Target, the YcgL domain-containing protein D6717_12510 from Gammaproteobacteria: MQCYVYRSSRKADTYVYLPRKDDFSDIPEELMRILGRLEFALEFELTPERRLAQEDPQQVLRSLEERGFHLQMPPQNEAPL

Starting nanobody, numbered sequentially along its chain: QVQLQESGGGLVQAGGSLRLSCAASGSIAGVLLFDWDRQAPGKQRELVATIIGPDLTDYADSVKGRFTISRDNAKNTVYLQMNSLKPEDTAVYYCNARRQIRGGRAINYWGQGTQVTVSS

Modelled complex:
């Protein structure tokens, strides 16, 4: 599936993955307040076999399917879903 | 299924402190958001504090600087530290786990509530 990645303006090394470009409607209001402005960074094709630097691609796919977004936090503070 | 049980409520004088605990039974793996809400008699339930992931927090303006939400994944427990309590903080406090669902929906798992009473 196509995946769209956004960088948080307020939280260092924090990203949100979306299944549809610029569709922030599934992100909770509280999370939007915490993250501030989301800046588009890149898009790519996500598959279960896709290697990601910091994330488990299968977990990202589950997050996108179930909740409509995936939150990536810095490795030292990583609390995946 | 996540089942939640609050504890730590009680009667306290204004200016005092309480720490609420929300113990979860069952797996909380994959639960991204936990909230504390409160409801005073005759009022609507209001969101007090939210924790997202391990440490992303958000607070109602009325409690900022006085309340702190935290999460201990090893103990499967969410906490609300309440300092500088005021009579206006008197309410039943509820813990909630929010499972976000695609399409802008959420499933909420509520605890039973714990009474906090702040006397003058």
């Amino acid at each position: 599936m196509q995946c769209y990645v956004y960088r948080s303006s307020r939280k260092a090394d924090t990203y949100v993955y979306l299944p549809r470009k610029d569709d922030f409607s599934d992100i909770p209001e509280e999370l939007m307040r915490i993250l501030g402005r989301l800046e588009f960074a890149l898009e790519f094709e996500l598959t279960p076999e896709r290697r990601l630097a910091q994330e488990d691609p299968q977990q990202v796919l589950r997050s996108l399917e179930e909740r409509g977004f995936h939150l990536q936090m810095p490795p030292q503070n990583e609390a995946p879903l | 299924q996540v089942q939640l049980q609050e504890s730590g409520g009680g009667l306290v004088q204004a200016g005092g402190s309480l720490r609420l605990s929300c113990a979860a039974s069952g797996s909380i793996a994959g639960v991204l958001l936990f909230d504390w809400d409160r409801q005073a008699p005759g009022k609507q339930r209001e969101l007090v504090a939210t924790i997202i992931g391990p440490d992303l927090t958000d607070y109602a303006d009325s409690v900022k600087g006085r309340f702190t939400i935290s999460r201990d994944n090893a103990k499967n427990t969410v906490y609300l530290q309440m300092n500088s309590l005021k009579p206006e903080d008197t309410a039943v406090y509820y813990c909630n786990a929010r499972r976000q669902i695609r399409g802008g929906r959420a499933i909420n798992y509520w605890g039973q509530g714990t009474q906090v009473t702040v006397s003058s």

However plausible they look, all the structures and binding effects here are computed, not measured.

## Trial 1: Q100I

Q: Real talk, is Q100I in the binder's CDR3 bad news for binding?

A: No, good news: predicted binding rises. Glutamine rests against target P28 and R67, and isoleucine keeps the same partners. A proline ring and the hydrocarbon stem of an arginine offer nonpolar surface, which probably suits isoleucine better than a polar amide. Q100I enters the working design.

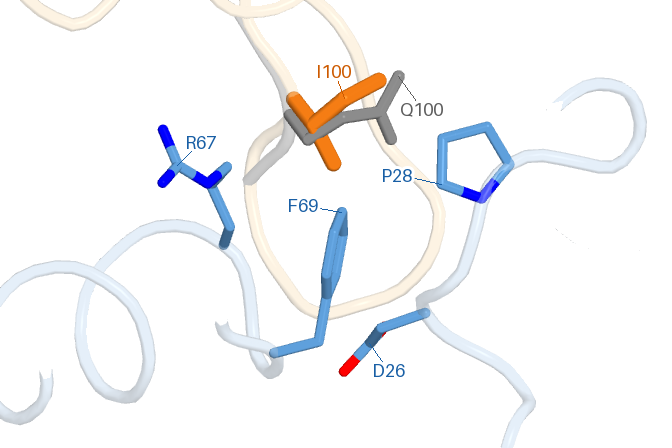
Q100I near target D26, P28, R67 and F69, with the old side chain gray, the new one orange and target residues blue. These views use one predicted model apiece and draw its polar contacts as dashes; the discussion ignores those that don't recur across predictions.

## Trial 2: A29E

Q: What's the verdict on A29E in CDR1?

A: Unfavourable, with weaker predicted binding. Neither alanine nor glutamate makes a lasting contact with the target, so the contacts don't explain the loss. Added negative charge may be unwelcome against an acidic target surface, but that is conjecture. A29 stays.

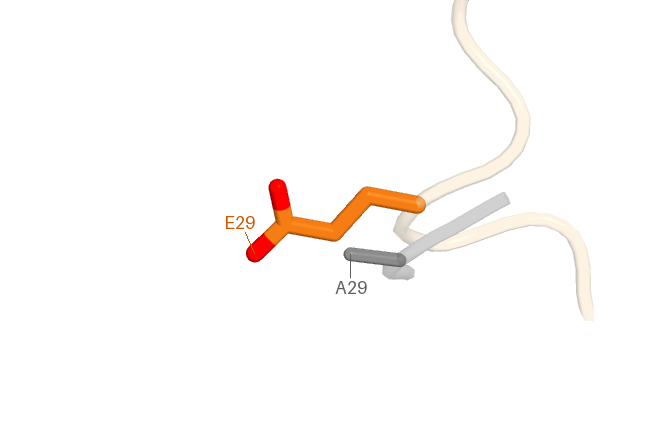
A29E, with no target residue near enough to be drawn.

## Trial 3: R98L

Q: What is the predicted binding consequence of R98L in CDR3?

A: Decline, and a steep one. Binder R98 forms a salt bridge with E30 on a target helix; with leucine, the complex can no longer be modelled with confidence. Several binder side chains crowd around E30, and a partly buried carboxylate likely needs the countercharge that leucine cannot supply. We keep R98.

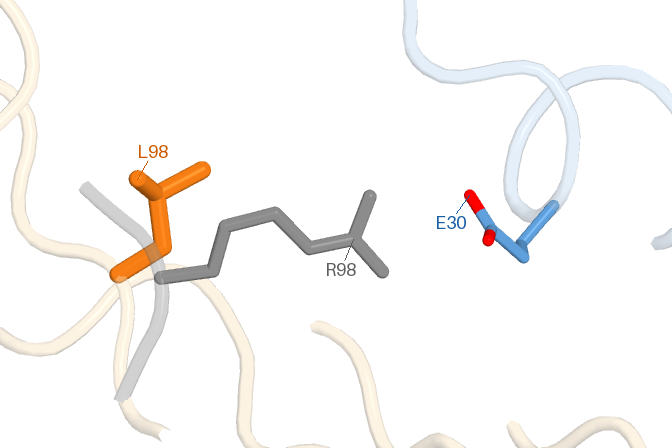
R98L laid onto the earlier design's pose, beside target E30.

## Trial 4: I101R

Q: Say we put I101R into CDR3. Gain, loss, or no real change in binding?

A: A predicted loss. Isoleucine only grazes target E66 and R67, and arginine does the same. No salt bridge to E66 appears, so the new charge finds no partner. Beyond that, the contacts leave the drop unexplained. I101 remains.

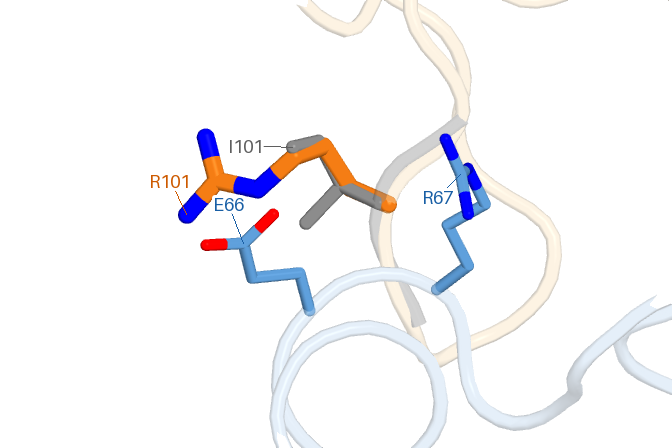
I101R next to target E66 and R67.

## Trial 5: D58E

Q: Which bin does D58E in CDR2 belong in: stronger binder, weaker binder, or no change?

A: Weaker binder, by a wide margin in the prediction. Aspartate makes a salt bridge to target R33 while nestling against E30 and I34. Glutamate preserves the bridge but gives up the packing. One extra methylene seems enough to spoil the fit against this helix, so matching the charge is only part of the job. D58 is retained.

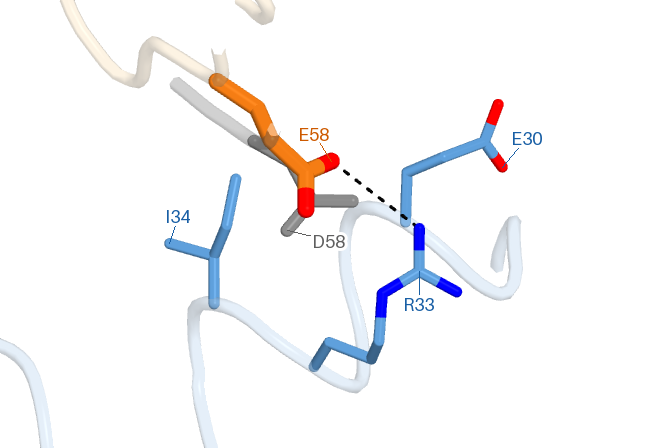
D58E with target E30, R33 and I34.

## Trial 6: L33Y

Q: Frankly, is L33Y in CDR1 bad news?

A: Yes, predicted binding suffers badly. Leucine lies against target P28, and tyrosine reaches both P28 and E30. Elsewhere, binder I52 loses touch with E30, binder G104 loses its backbone hydrogen bond to target D26, and binder D35 ends up near the like-charged E30.

New hydrogen bonds, from binder D55 to target Q76 and from binder R102 to the backbone of target L64, don't compensate. The bulky ring apparently pushes the interface out of alignment. We stay with L33.

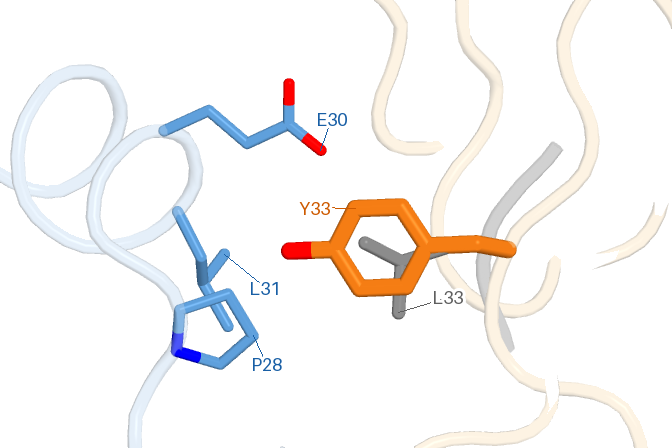
L33Y among target P28, E30 and L31.

## Trial 7: L56N

Q: What's the verdict on L56N in CDR2?

A: Very unfavourable, with much weaker predicted binding. Leucine touches target K11, I34 and M73, whereas asparagine holds on to I34 alone. Binder L33, I52 and P54 also lose their packing on target P28, E30 and M73, respectively.

Hydrogen bonds appear from the backbone of binder D55 to target K11 and from binder R102 to the target's L64 backbone, yet they fall short. A small polar amide is probably a poor filling for this largely greasy patch. The working design keeps L56.

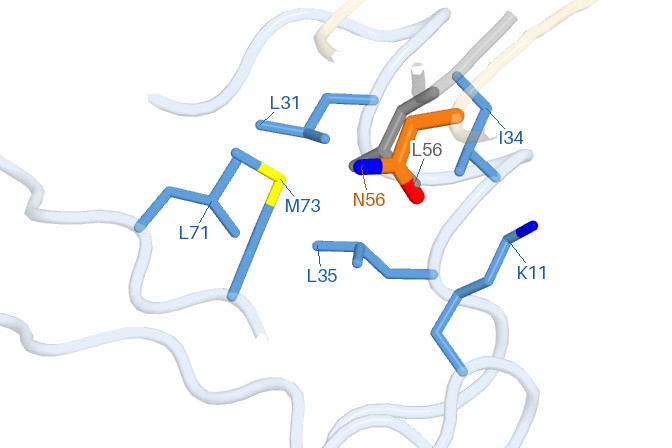
L56N facing target K11, L31, I34, L35, L71 and M73.

## Trial 8: L56F/G104K

Q: Can you sum up the predicted effect of L56F/G104K, in CDR2 and CDR3?

A: Improvement. Phenylalanine keeps leucine's contacts with target K11, I34 and M73 and extends to T14. Lysine preserves glycine's backbone hydrogen bond to target D26 and adds a side chain that leans on S25.

The ring may fill the nonpolar patch more fully, and a positive charge may suit the neighbourhood of D26. Because the mutations arrive together, we can't divide the credit. Both join Q100I in the working design.

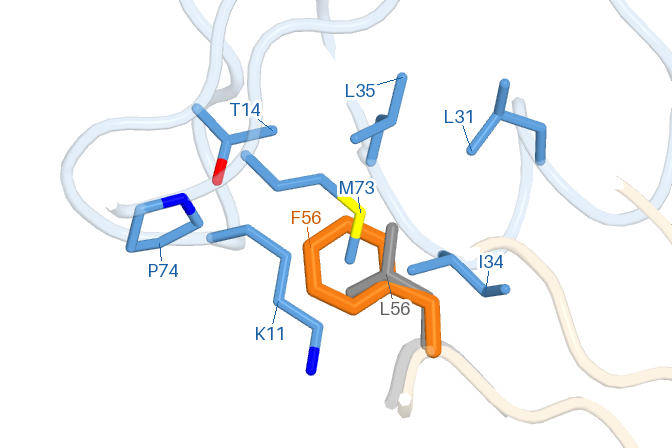
L56F with target K11, T14, L31, I34, L35, M73 and P74.

## Trial 9: L33H/R99G

Q: Suppose we make L33H/R99G, in CDR1 and CDR3. Gain, loss, or no real change?

A: A heavy predicted loss. Binder L33 had been packing against target P28, while binder R99 only brushed E66. The variant yields no reliable bound arrangement, so there are no new contacts to read. Histidine may fit poorly beside the proline, as tyrosine seemed to, or glycine may loosen CDR3. The trial cannot separate these possibilities, and neither mutation is kept.

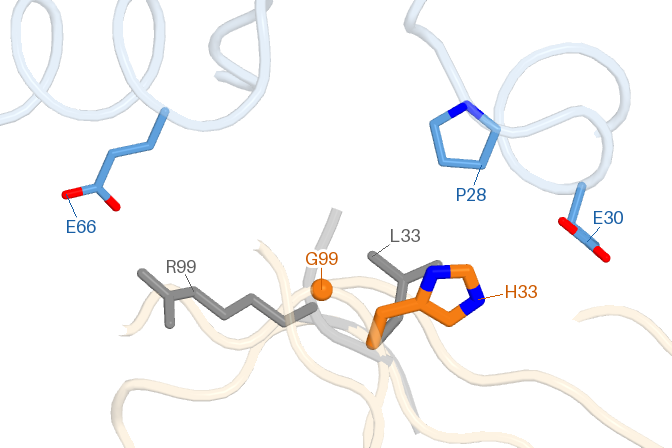
L33H/R99G laid onto the earlier design's pose, with target P28, E30 and E66.

## Trial 10: I52W

Q: Where would you sort I52W in CDR2: stronger binder, weaker binder, or no change?

A: Far weaker binder, the prediction says. Isoleucine sits against target E30 and L31, and with tryptophan no dependable placement on the target emerges. Both side chains are hydrophobic, so size and shape are the likely trouble: there may be no room for an indole against this helix. I52 stays.

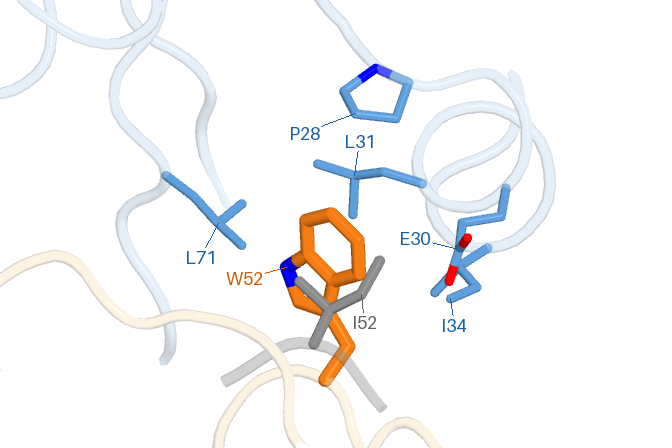
I52W amid target P28, E30, L31, I34 and L71.

## Trial 11: P54Y

Q: Honestly, is P54Y in CDR2 bad news for binding?

A: No, it's neutral news: predicted binding is about the same. Proline contacts target M73, and tyrosine contacts both M73 and Q76. This spot beside a target loop seems roomy enough for a ring, but an added contact need not bring an advantage. The working design continues with P54.

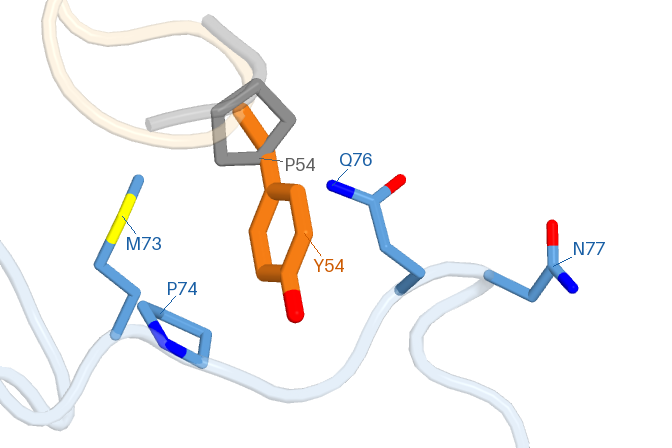
P54Y beside target M73, P74, Q76 and N77.

## Trial 12: R102W

Q: And the verdict on R102W in CDR3?

A: Strongly unfavourable for predicted binding. Arginine lies along target E66 and R67, and its backbone hydrogen-bonds to the backbone of E66. With tryptophan, the binder's position becomes uncertain. Tryptophan has the same backbone groups, which points to the side chain: a long, flexible, positive one probably suits this helix end, with its glutamates and exposed carbonyls. R102 is kept.

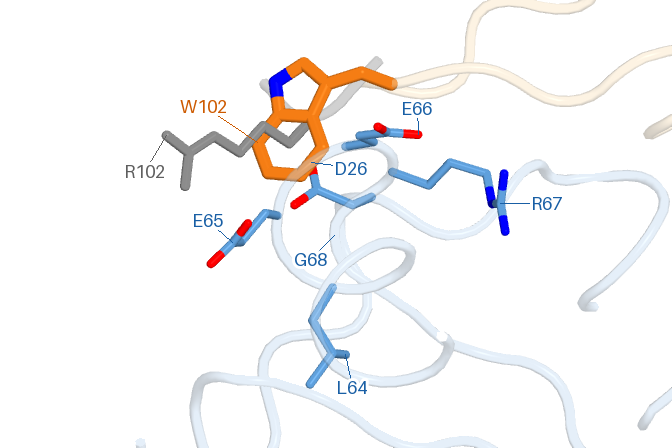
R102W with target D26, L64, E65, E66, R67 and G68.

## Trial 13: L33I/F56T

Q: What verdict describes the predicted consequence of L33I/F56T, in CDR1 and CDR2?

A: Decline, on a large scale. Binder L33 had covered target P28, and binder F56 had spanned K11, T14, I34 and M73. The variant gives no trustworthy model of the complex. Threonine, small and polar like the earlier asparagine, may leave the patch underfilled, while isoleucine's branching could disturb the fit at P28. Either or both could be responsible, and both are dropped.

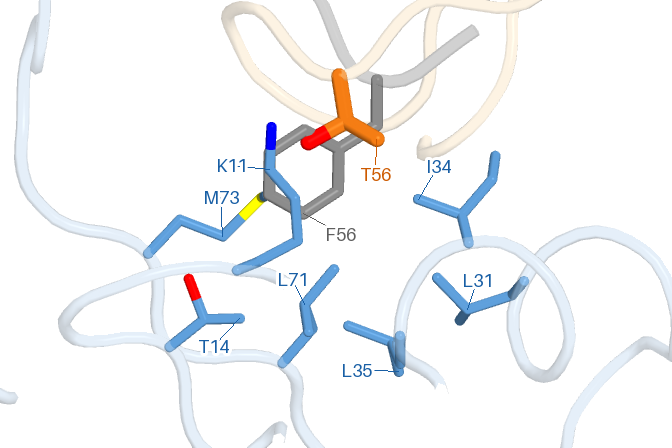
F56T facing target K11, T14, L31, I34, L35, L71 and M73.

## Trial 14: R102E

Q: Say we build R102E into CDR3. Gain, loss, or no real change?

A: Loss, and the predicted drop is severe. Arginine's backbone bond to target E66 and its packing along E66 and R67 give way to a complex too uncertain to interpret. Glutamate would bring negative charge toward target E65 and E66. Since neutral tryptophan also fares badly, losing arginine's own charge and shape may matter as much as any repulsion. R102 remains.

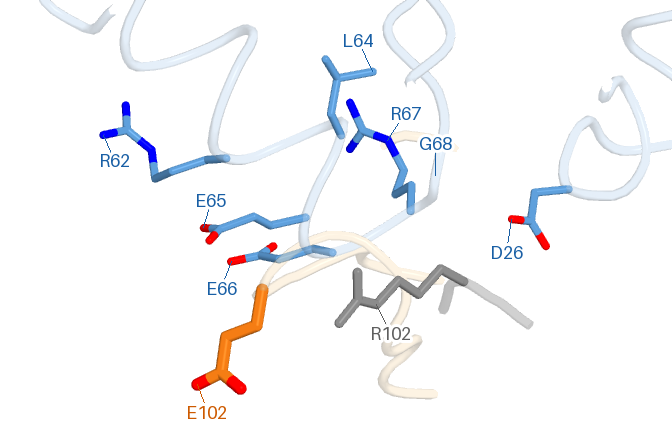
R102E laid onto the earlier design's pose, with target D26, R62, L64, E65, E66, R67 and G68.

## Trial 15: T57I

Q: Stronger binder, weaker binder, or no change: which bin takes T57I in CDR2?

A: Stronger binder, as predicted. Threonine makes only glancing contact with target I34, and so does isoleucine, so the contacts don't account for the gain. Isoleucine might steady the stretch between binder F56 and D58, though that is a guess. T57I is added to the working design.

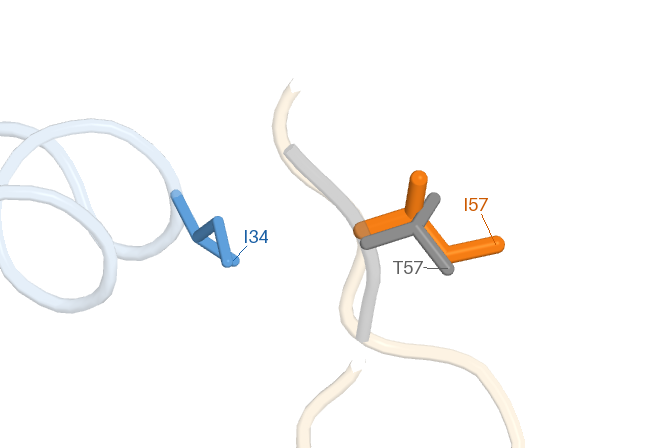
T57I near target I34.

## Trial 16: R99W/R102H

Q: Real talk, is R99W/R102H in CDR3 bad news?

A: Yes, predicted binding suffers greatly. Binder R99 has no persistent target contact here, while R102 hydrogen-bonds to the backbones of target E65 and E66 and packs along E66 and R67. The variant cannot be placed with confidence. Histidine is shorter and mostly uncharged, so the result agrees with the other replacements of R102, but tryptophan at 99 may contribute too. Neither is carried forward.

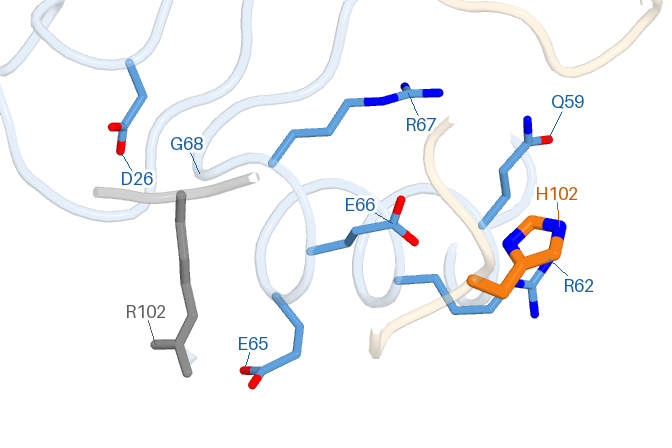
R102H laid onto the earlier design's pose, with target D26, Q59, R62, E65, E66, R67 and G68.

## What this target wants

The best design overall carries L56F/T57I/Q100I/G104K. It is predicted to bind far better than the starting nanobody, with a confidently modelled interface.

Its sequence: QVQLQESGGGLVQAGGSLRLSCAASGSIAGVLLFDWDRQAPGKQRELVATIIGPDFIDYADSVKGRFTISRDNAKNTVYLQMNSLKPEDTAVYYCNARRIIRGKRAINYWGQGTQVTVSS

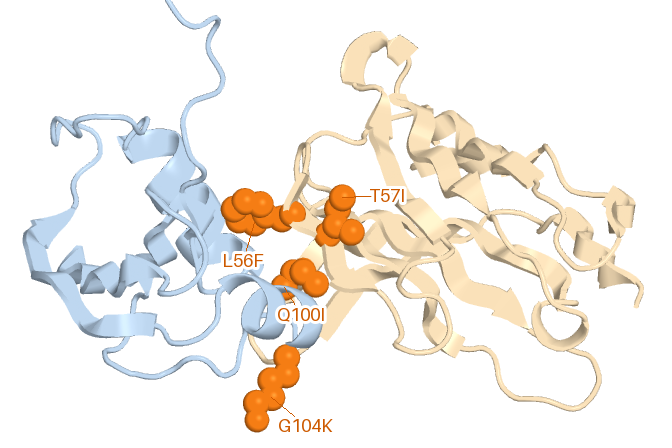
The whole final complex, with the target pale blue, the binder pale orange and the side chains that differ from the start as orange spheres.

The predictions favour three charged anchors on the binder: R98 paired with target E30, the short D58 paired with target R33, and R102 against the helix end at target E65 to R67.

Around them, they favour well-fitted nonpolar side chains. Binder position 56 prefers a large hydrophobe, with phenylalanine covering target K11, T14, I34, L71, M73 and P74 in the final model. Binder L33 and I100 meet target P28, and I52 meets L31. Isoleucine also helps at 57 for unclear reasons, and position 54 accepts proline or tyrosine.

The binder's backbone at G103 and K104 holds target D26, although the lysine's own benefit was never isolated. Binder L32, on target R67 and F69, and L47 and T50, on E30, also contribute contacts but were never varied.

The predictions argue against replacing R98 or R102, lengthening D58, putting bulky rings at 33 or 52, and using small polar residues at 56. They also discourage glutamate at 29 and arginine at 101, where the added charge finds no partner on the target.